Student: The site on this MarR family transcriptional regulator from Myxococcia is helical, with tryptophans and aliphatic side chains lying among acids and bases. How can a nanobody cover the oily groups while still satisfying the charges?

The target sequence is: MAMDWIEKLVESWTREEPTVNFASVPAMIRLARLGTLFEIFQHDVLEPFELTPGDYAVLAVLATHHRSGQPGALNPSRLHGQLRRSSGGMTKIMKRLEGAELIERTRDPEDGRGMLVTLTPRGLALHDRVFRAFGAASSRLLAPLSGEEQAELNRALKRTLDTLDAFEASGSRSRESRSSTT

The starting nanobody is: QVQLVESGGGLVQTGDSLRLSCAASGRTDSTYIMGWFRQAPGKERELVAAILWEVGIPYYADFAKGRFTISRDNAKNMLYLRMSSLKPEDTAVYYCAALLVEADPDEAENYDYWGQGTQVTVSS

A model of the two together, with the target as the first chain:
């Protein structure tokens, strides 16, 4: 096999700019590609259930709270925070899920003006079916990787996430860094 | 299941410019690289230019550098090739192609989907 696209690209850049370190660029390009492929995978798994990834993300967060020994109830602010979605996009998702009887809203007993979101029994059952489908599909997708290769991948991803979470936590710093370096 | 349709070919004179377009449809969201190939009579298909679809980073064959520009419009699912300073040796059928996996973009055998081609003829 001849050299692939990313290898040819880095080789070309290194010849033209031998003092610049391009070592991180292949990983960043591959990370972007993996994000795209994962999104496609999510859509393919969810299509038979007529759910969007956003729909399922809400169900999954609520199911996690349900299984933690508390009702799967969250106020909308906590739900928005855990999902990192705009309020407009979240409103559309919530309306769709409520119309499908997968979630319900109830008055927050500790905040008379607040509302809590919980899974219905139908919502919990649907989440469990989708969760099992994701598990089966993930196993098929990654079957060419050995268990050790999957563990190594997971460890590398965890370290990468820690790095990116630290960068995100310094969001104003990211804007300052761009201003400082230009 | 990606469909590719080229347009914009034709007869031009040496020194002219021409812009080829490729409309992509179907399951295009999995495309990794899009490329332009050309095939002159009696020759094998050869890469003209390729582009890493998601990020827009281009790669050019040596003969294309400085004369040809590949670009894309993800919102419209369009791939473009602007060719300038055309020469008679650029006469060929030009093909749009899609490559779904990380592989050598120079090798035509790696590409999964192909258009039917558009003729470019450069007269002296």
């Amino acid at each position: 096999m001849a050299m692939d696209w990313i290898e040819k690209l880095v080789e070309s850049w290194t010849r033209e700019e031998p003092t610049v370190n391009f070592a991180s660029v292949p990983a960043m390009i591959r990370l972007a590609r993996l994000g795209t492929l994962f999104e496609i995978f999510q859509h393919d798994v969810l299509e038979p259930f007529e759910l969007t990834p956003g729909d399922y993300a809400v169900l999954a967060v609520l199911a996690t709270h349900h299984r933690s020994g508390q009702p799967g109830a969250l106020n909308p602010s906590r739900l928005h925070g855990q999902l990192r979605r705009s309020s407009g996009g979240m409103t559309k998702i919530m309306k769709r899920l409520e119309g499908a009887e997968l979630i319900e809203r109830t008055r927050d007993p500790e905040d008379g003006r607040g509302m809590l979101v919980t899974l219905t029994p139908r919502g919990l059952a649907l989440h469990d079916r989708v969760f099992r489908a994701f598990g089966a599909a993930s196993s098929r997708l990654l079957a060419p990787l050995s268990g050790e290769e999957q563990a190594e991948l997971n460890r590398a991803l965890k370290r990468t996430l820690d790095t990116l979470d630290a960068f995100e936590a310094s969001g104003s710093r990211s804007r300052e860094s761009r201003s400082s370096t230009t | 299941q990606v469909q590719l349709v080229e347009s914009g070919g034709g007869l031009v004179q040496t020194g002219d410019s021409l812009r080829l377009s490729c409309a992509a449809s179907g399951r295009t969201d999995s495309t990794y690289i899009m490329g332009w190939f050309r095939q002159a009579p009696g020759k094998e298909r050869e890469l003209v230019a390729a582009i890493l679809w998601e990020v827009g980073i281009p790669y050019y064959a040596d003969f294309a550098k400085g004369r040809f520009t590949i670009s894309r419009d993800n919102a419209k699912n369009m791939l473009y090739l602007r060719m300038s300073s055309l020469k008679p040796e650029d006469t060929a059928v030009y093909y749009c192609a899609a490559l779904l996996v990380e592989a050598d973009p120079d090798e035509a055998e790696n590409y999964d989907y192909w258009g039917q081609g558009t003729q470019v003829t450069v007269s002296s």

Tutor: We can follow mutants, each built on the incumbent, the best design so far. Every structure and binding verdict here comes from computation, not experiment. Numbering runs sequentially along each chain, with no antibody scheme.

At the start, the binder's CDR1 loop meets target R33, I40 and D44, while CDR2 covers target W5, W13, I29 and T36. CDR3 touches target W5 and R33 and forms salt bridges with target K8 and R30.

Student: What does Y32K in CDR1 do?

Tutor: It is predicted to destabilize the complex greatly. Binder Y32 rests against target R33, and with lysine the nanobody cannot be placed reliably. Trading an aromatic ring for a positive charge beside an arginine is a plausible cause.

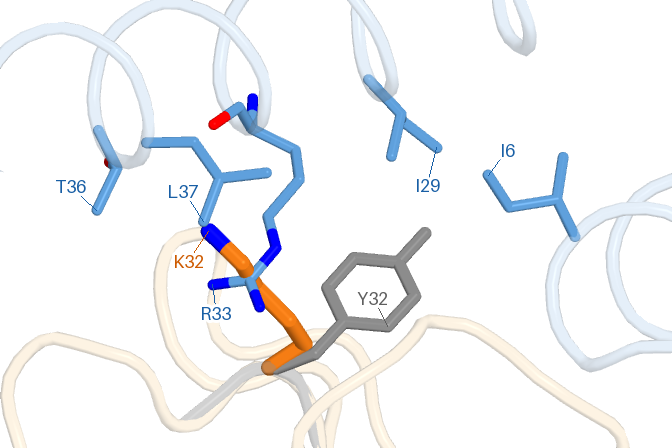
Y32K, overlaid on the earlier pose, with the old side chain gray, the new one orange, and target residues including I29 and R33 blue. Here and below, any dashes link polar atoms that lie close in one sampled model; some don't hold up in repeat predictions, and the text doesn't count them.

Student: And Y32V?

Tutor: That mutant is far inferior by the score, again with no dependable binding mode. Valine is neutral, so charge cannot explain both results. The ring's broad contact with target R33 probably matters, and Y32 stays.

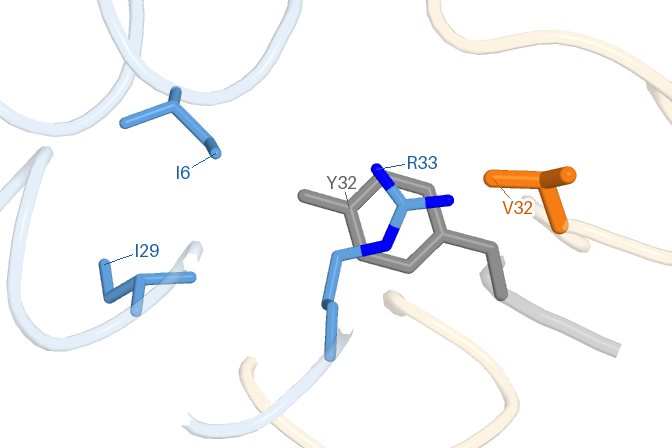
Y32V beside target I6, I29 and R33.

Student: What about S30R, in the same loop?

Tutor: S30R is predicted to stabilize the complex and becomes the incumbent. The backbone hydrogen bond to target R33 persists, and the longer side chain now lies against target I40, which may account for the gain.

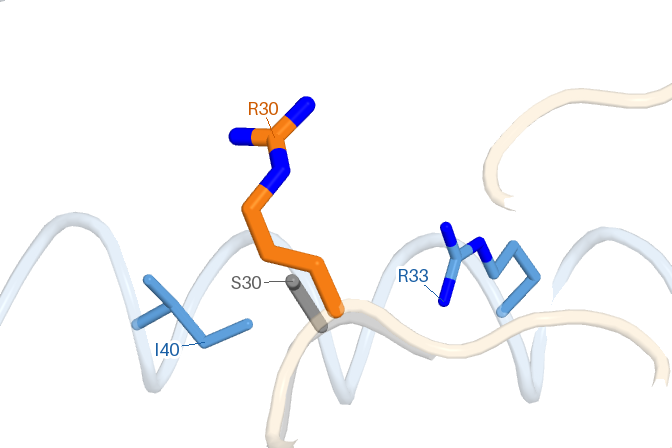
S30R with target R33 and I40.

Student: Suppose that new binder arginine becomes lysine, R30K?

Tutor: The mutant is inferior by the score, so arginine remains. Lysine keeps the same contacts with target R33 and I40, but binder E54 loses its packing and salt bridge with target R33. The cost may therefore be indirect.

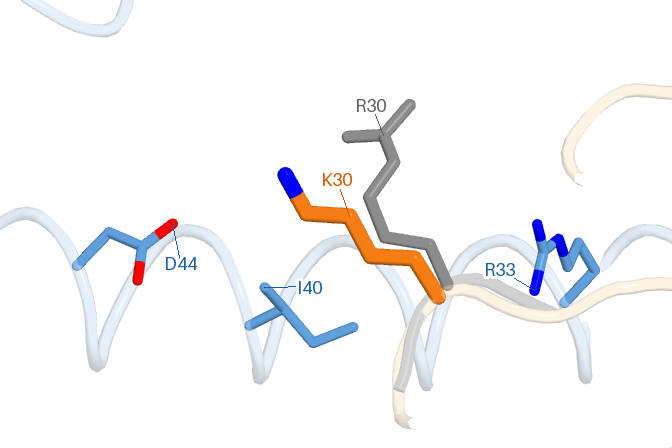
Binder R30K near target R33, I40 and D44.

Student: How does A50E/P105D, spanning CDR2 and CDR3, fare?

Tutor: A large destabilization is predicted. Binder A50 grazes target W5 and P105 sits against target W5 and K8, whereas the mutant has no trustworthy placement. Carboxylates probably suit the tryptophan's surroundings poorly, though neither mutation is isolated.

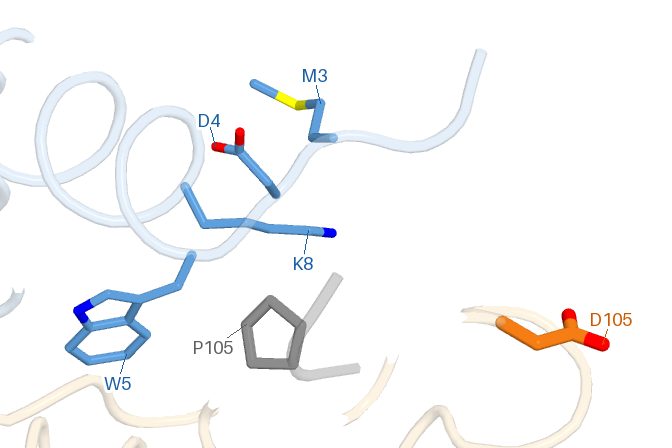
P105D, overlaid on the earlier pose, near target D4, W5 and K8.

Student: And W53T/V101R, in those same loops?

Tutor: It is superior by the score, and both mutations carry forward. Neither original residue has a lasting target contact, nor does T53, and R101 only brushes target R33. Binder E54 gains contact with target A32, while binder T31 loses its backbone hydrogen bond to target R33. These shifts do not clearly explain the gain.

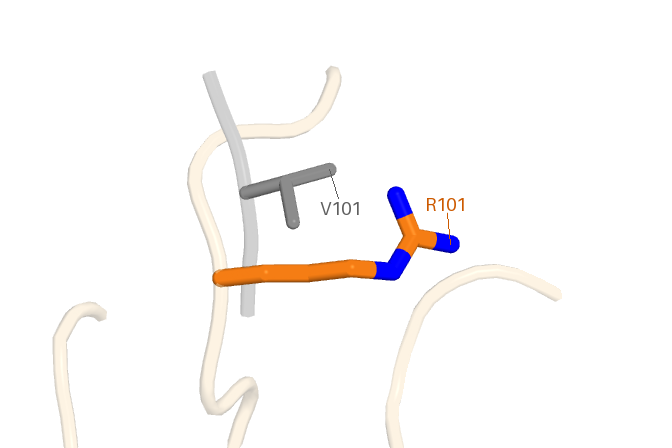
V101R, with no target residue near enough to draw.

Student: What happens with L52S/I57V in CDR2?

Tutor: The pair is predicted to destabilize the complex severely. Both positions lose target I29, although S52 still meets target W5 and V57 meets target L9 and W13. Binder Y32, A50 and Y59 gain contact with target W5, which apparently cannot make up for the smaller side chains.

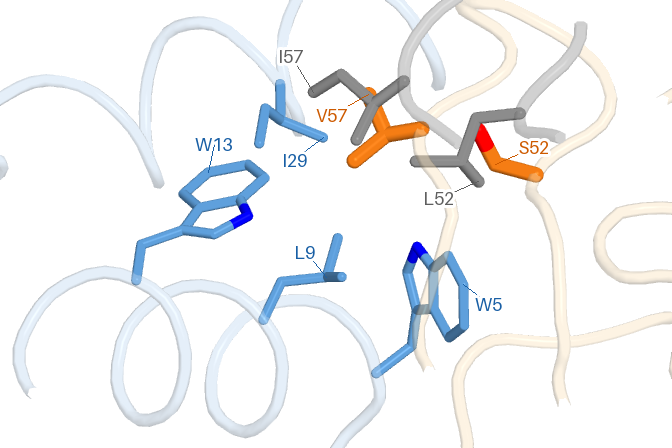
L52S/I57V among target W5, L9, W13 and I29.

Student: What of T31N/P105V, in CDR1 and CDR3?

Tutor: By the score it is inferior. Position 31 still skims target R33, and position 105 still rests on target W5. Binder D106 even gains a salt bridge to target K8, so the contacts leave the decline unexplained.

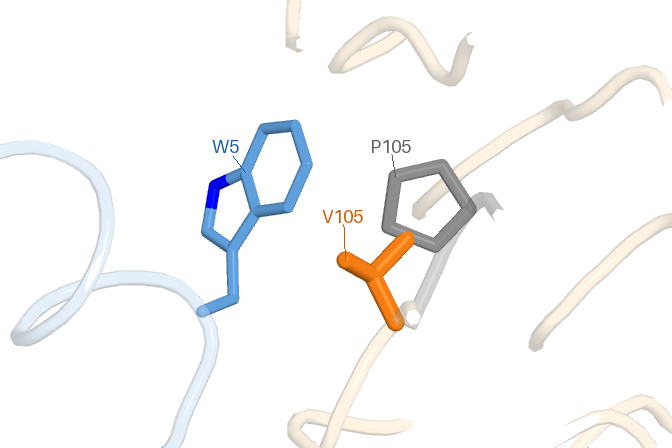
P105V beside target W5.

Student: How about Y32W/E102R?

Tutor: It is far inferior to the incumbent by the score. Binder W32 keeps target R33 and adds target I6. In CDR3, E102 pairs with target R30 while lying near target D4. Arginine reverses this, pairing with D4 and approaching the like charge of R30. That reversal or tryptophan's bulk could be responsible.

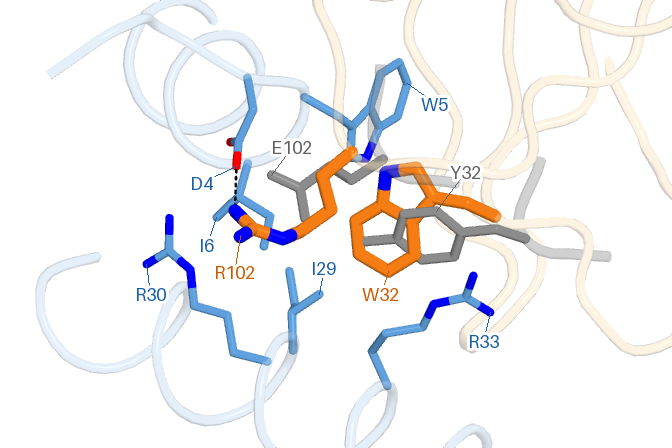
Y32W/E102R with target D4, I6, R30 and R33.

Student: Does removing a CDR2 hydroxyl with Y59F matter?

Tutor: The score is essentially unchanged, so Y59 stays. Tyrosine only grazes target L9, while phenylalanine settles against target W5 and L9. Binder Y32 and E102 also gain contacts with target W5, showing that added contacts need not improve a design.

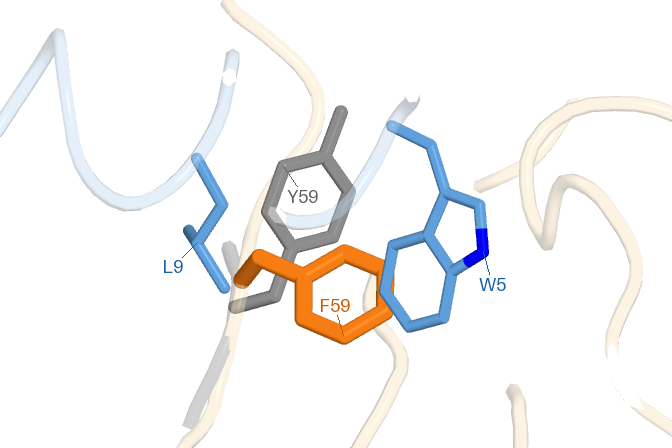
Y59F near target W5 and L9.

Student: And E54K/E102D?

Tutor: It scores about level with the incumbent and is not kept. Binder K54 gives up the salt bridge to target R33 and the hydrogen bond to target T36. D102 retains the bridge to target R30 and hydrogen bonds to target W5, while binder T31 regains its backbone bond to target R33. Gains and losses may cancel.

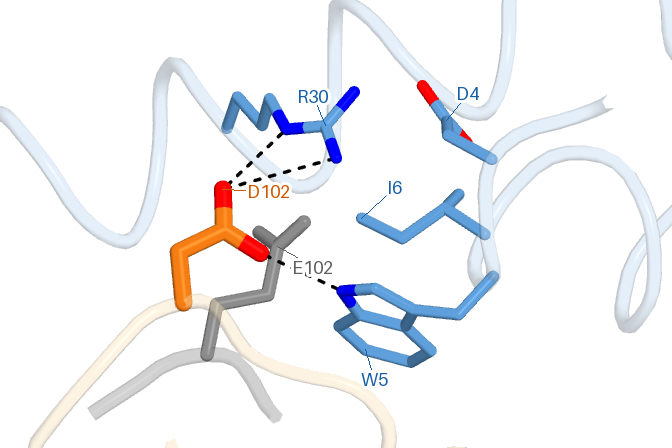
E102D with target D4, W5, I6 and R30.

Student: What does Y32R/L100I give?

Tutor: Strong destabilization of the complex is predicted. In the incumbent, both positions engage target R33, Y32 by packing and CDR3's L100 by a backbone hydrogen bond. The mutant finds no reliable orientation, which fits the earlier losses of Y32, though L100I may contribute.

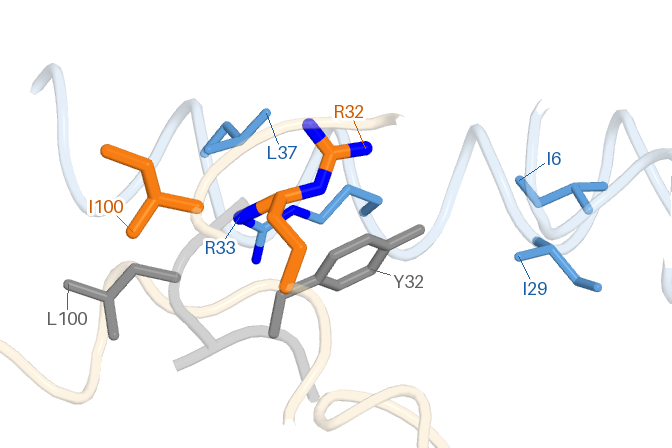
Y32R/L100I near target I29, R33 and L37.

Student: What about I57D/D104I?

Tutor: The score rates it far inferior. Binder I57 lies against target W13 and I29, and D104 in CDR3 lightly touches target W5. The mutant's placement is uncertain. Putting an acid on that oily patch is a likely cost, but the two effects cannot be separated.

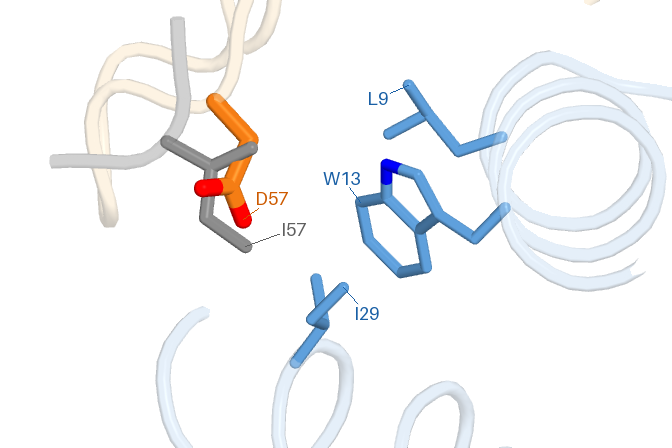
I57D with target L9, W13 and I29.

Student: And leucines in CDR1 and CDR2, D29L/Y59L?

Tutor: Predicted stability hardly moves, and the incumbent stands. Binder L29 contacts target I40 just as aspartate does, and L59 rests on target W5 and L9, where tyrosine only skims L9. Both positions seem tolerant.

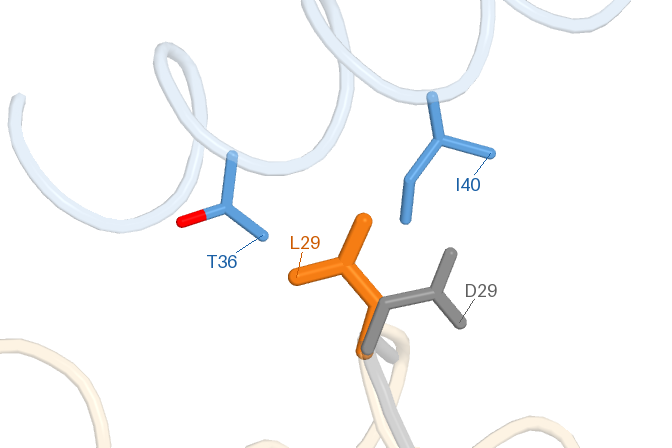
D29L beside target T36 and I40.

Student: How does I57W/Y59K compare?

Tutor: It roughly ties by the score, so neither mutation is retained. Binder W57 keeps target W13 and I29 and reaches target V25, while K59 leans on target L9. Position 57 apparently has room for a larger hydrophobic group.

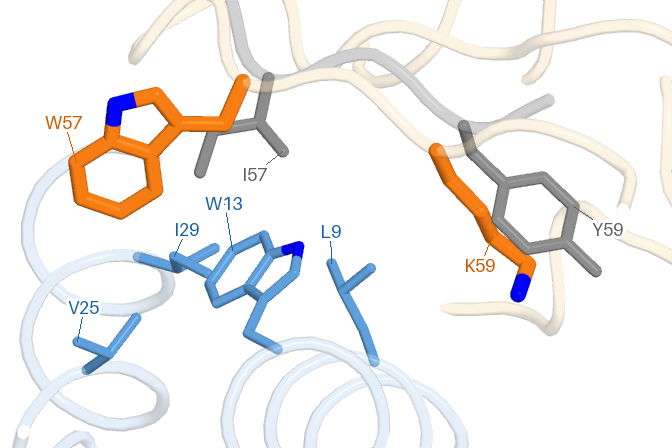
I57W/Y59K among target L9, W13, V25 and I29.

Student: What follows from L52F/E54D?

Tutor: This pair is predicted to stabilize the complex and becomes the incumbent. Binder L52 touches target W5 and I29, and F52 adds target L9 and W13. D54 keeps its contacts with target A32, R33 and T36 but loses the salt bridge to R33. Among other shifts, binder P58 gains a backbone hydrogen bond to target W13, and binder I33 leaves target W5. Fuller hydrophobic coverage is a reasonable explanation, though neither mutation appears alone.

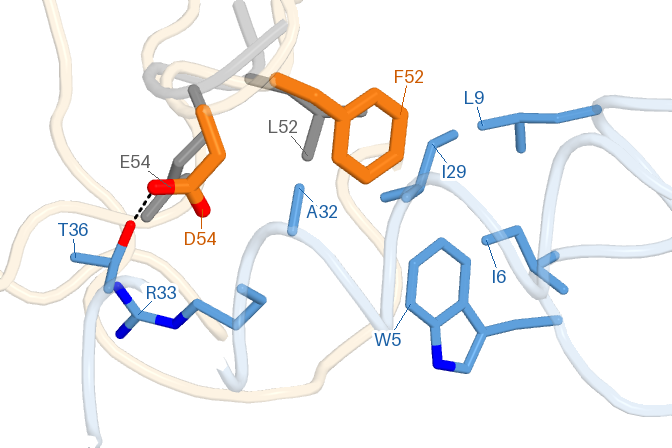
L52F/E54D with target W5, L9, I29, R33 and T36.

Student: And T31I/Y32E in CDR1?

Tutor: It is predicted to destabilize the complex sharply. Binder T31 has only slight contact with target R33, but Y32 now covers target I29 and R33. The mutant has no credible placement, suggesting that even a charge complementary to arginine cannot replace the ring, although T31I may share the blame.

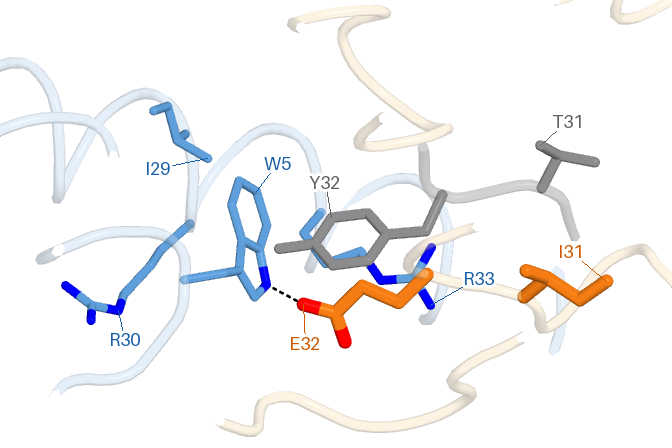
T31I/Y32E near target I29, R30 and R33.

Student: What about F52P/P105M?

Tutor: That mutant is far inferior by the score. Binder F52 spans target W5, L9, W13 and I29, and P105 helps cover the first two. With both replaced, no convincing arrangement emerges. Losing the ring and moving a proline between loops could disturb both packing and loop shape.

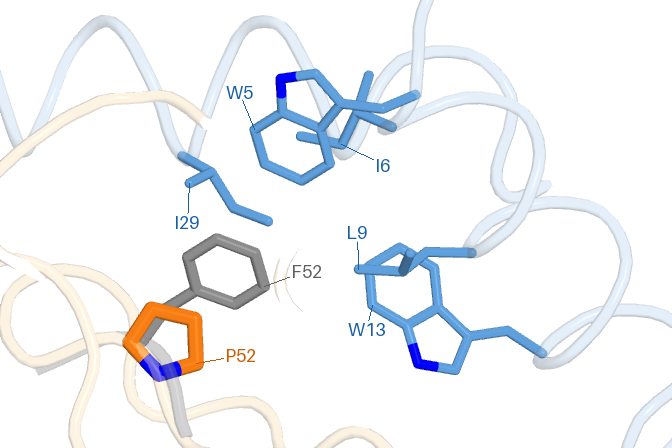
F52P, overlaid on the earlier pose, among target W5, L9, W13 and I29.

Student: Which design is best overall?

Tutor: The one carrying S30R/L52F/W53T/E54D/V101R. It is far superior to the start by the score, and its interface is predicted with moderate confidence.

Its sequence is: QVQLVESGGGLVQTGDSLRLSCAASGRTDRTYIMGWFRQAPGKERELVAAIFTDVGIPYYADFAKGRFTISRDNAKNMLYLRMSSLKPEDTAVYYCAALLREADPDEAENYDYWGQGTQVTVSS

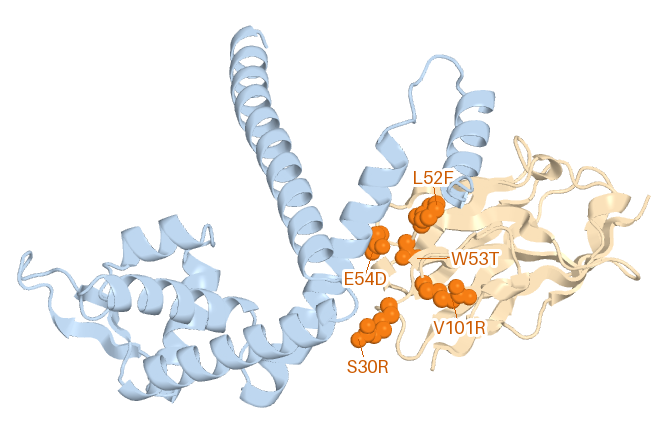
The whole final complex, with the target pale blue, the binder pale orange, and side chains that differ from the start as orange spheres.

Student: So what does this target want from a binder?

Tutor: The predictions favor hydrophobic cover for target W5, L9, W13 and I29, supplied by binder F52, a sizeable nonpolar residue at 57, and P105. They favor tyrosine at binder 32 against target R33, and arginine at binder 30, which in the final model reaches target I40 and D44. Those two preferences rest on single mutations, whereas the others are inferred from pairs.

Around that core, the model places binder acids opposite target bases: E102 with R30, D104 and D106 with K8, and framework D62 with R15. Binder positions 29, 54 and 59 appear more forgiving. The predictions argue against replacing binder Y32, shrinking 52, reversing the charge at 102, or putting acids at 50, 57 or 105, beside the target's tryptophans.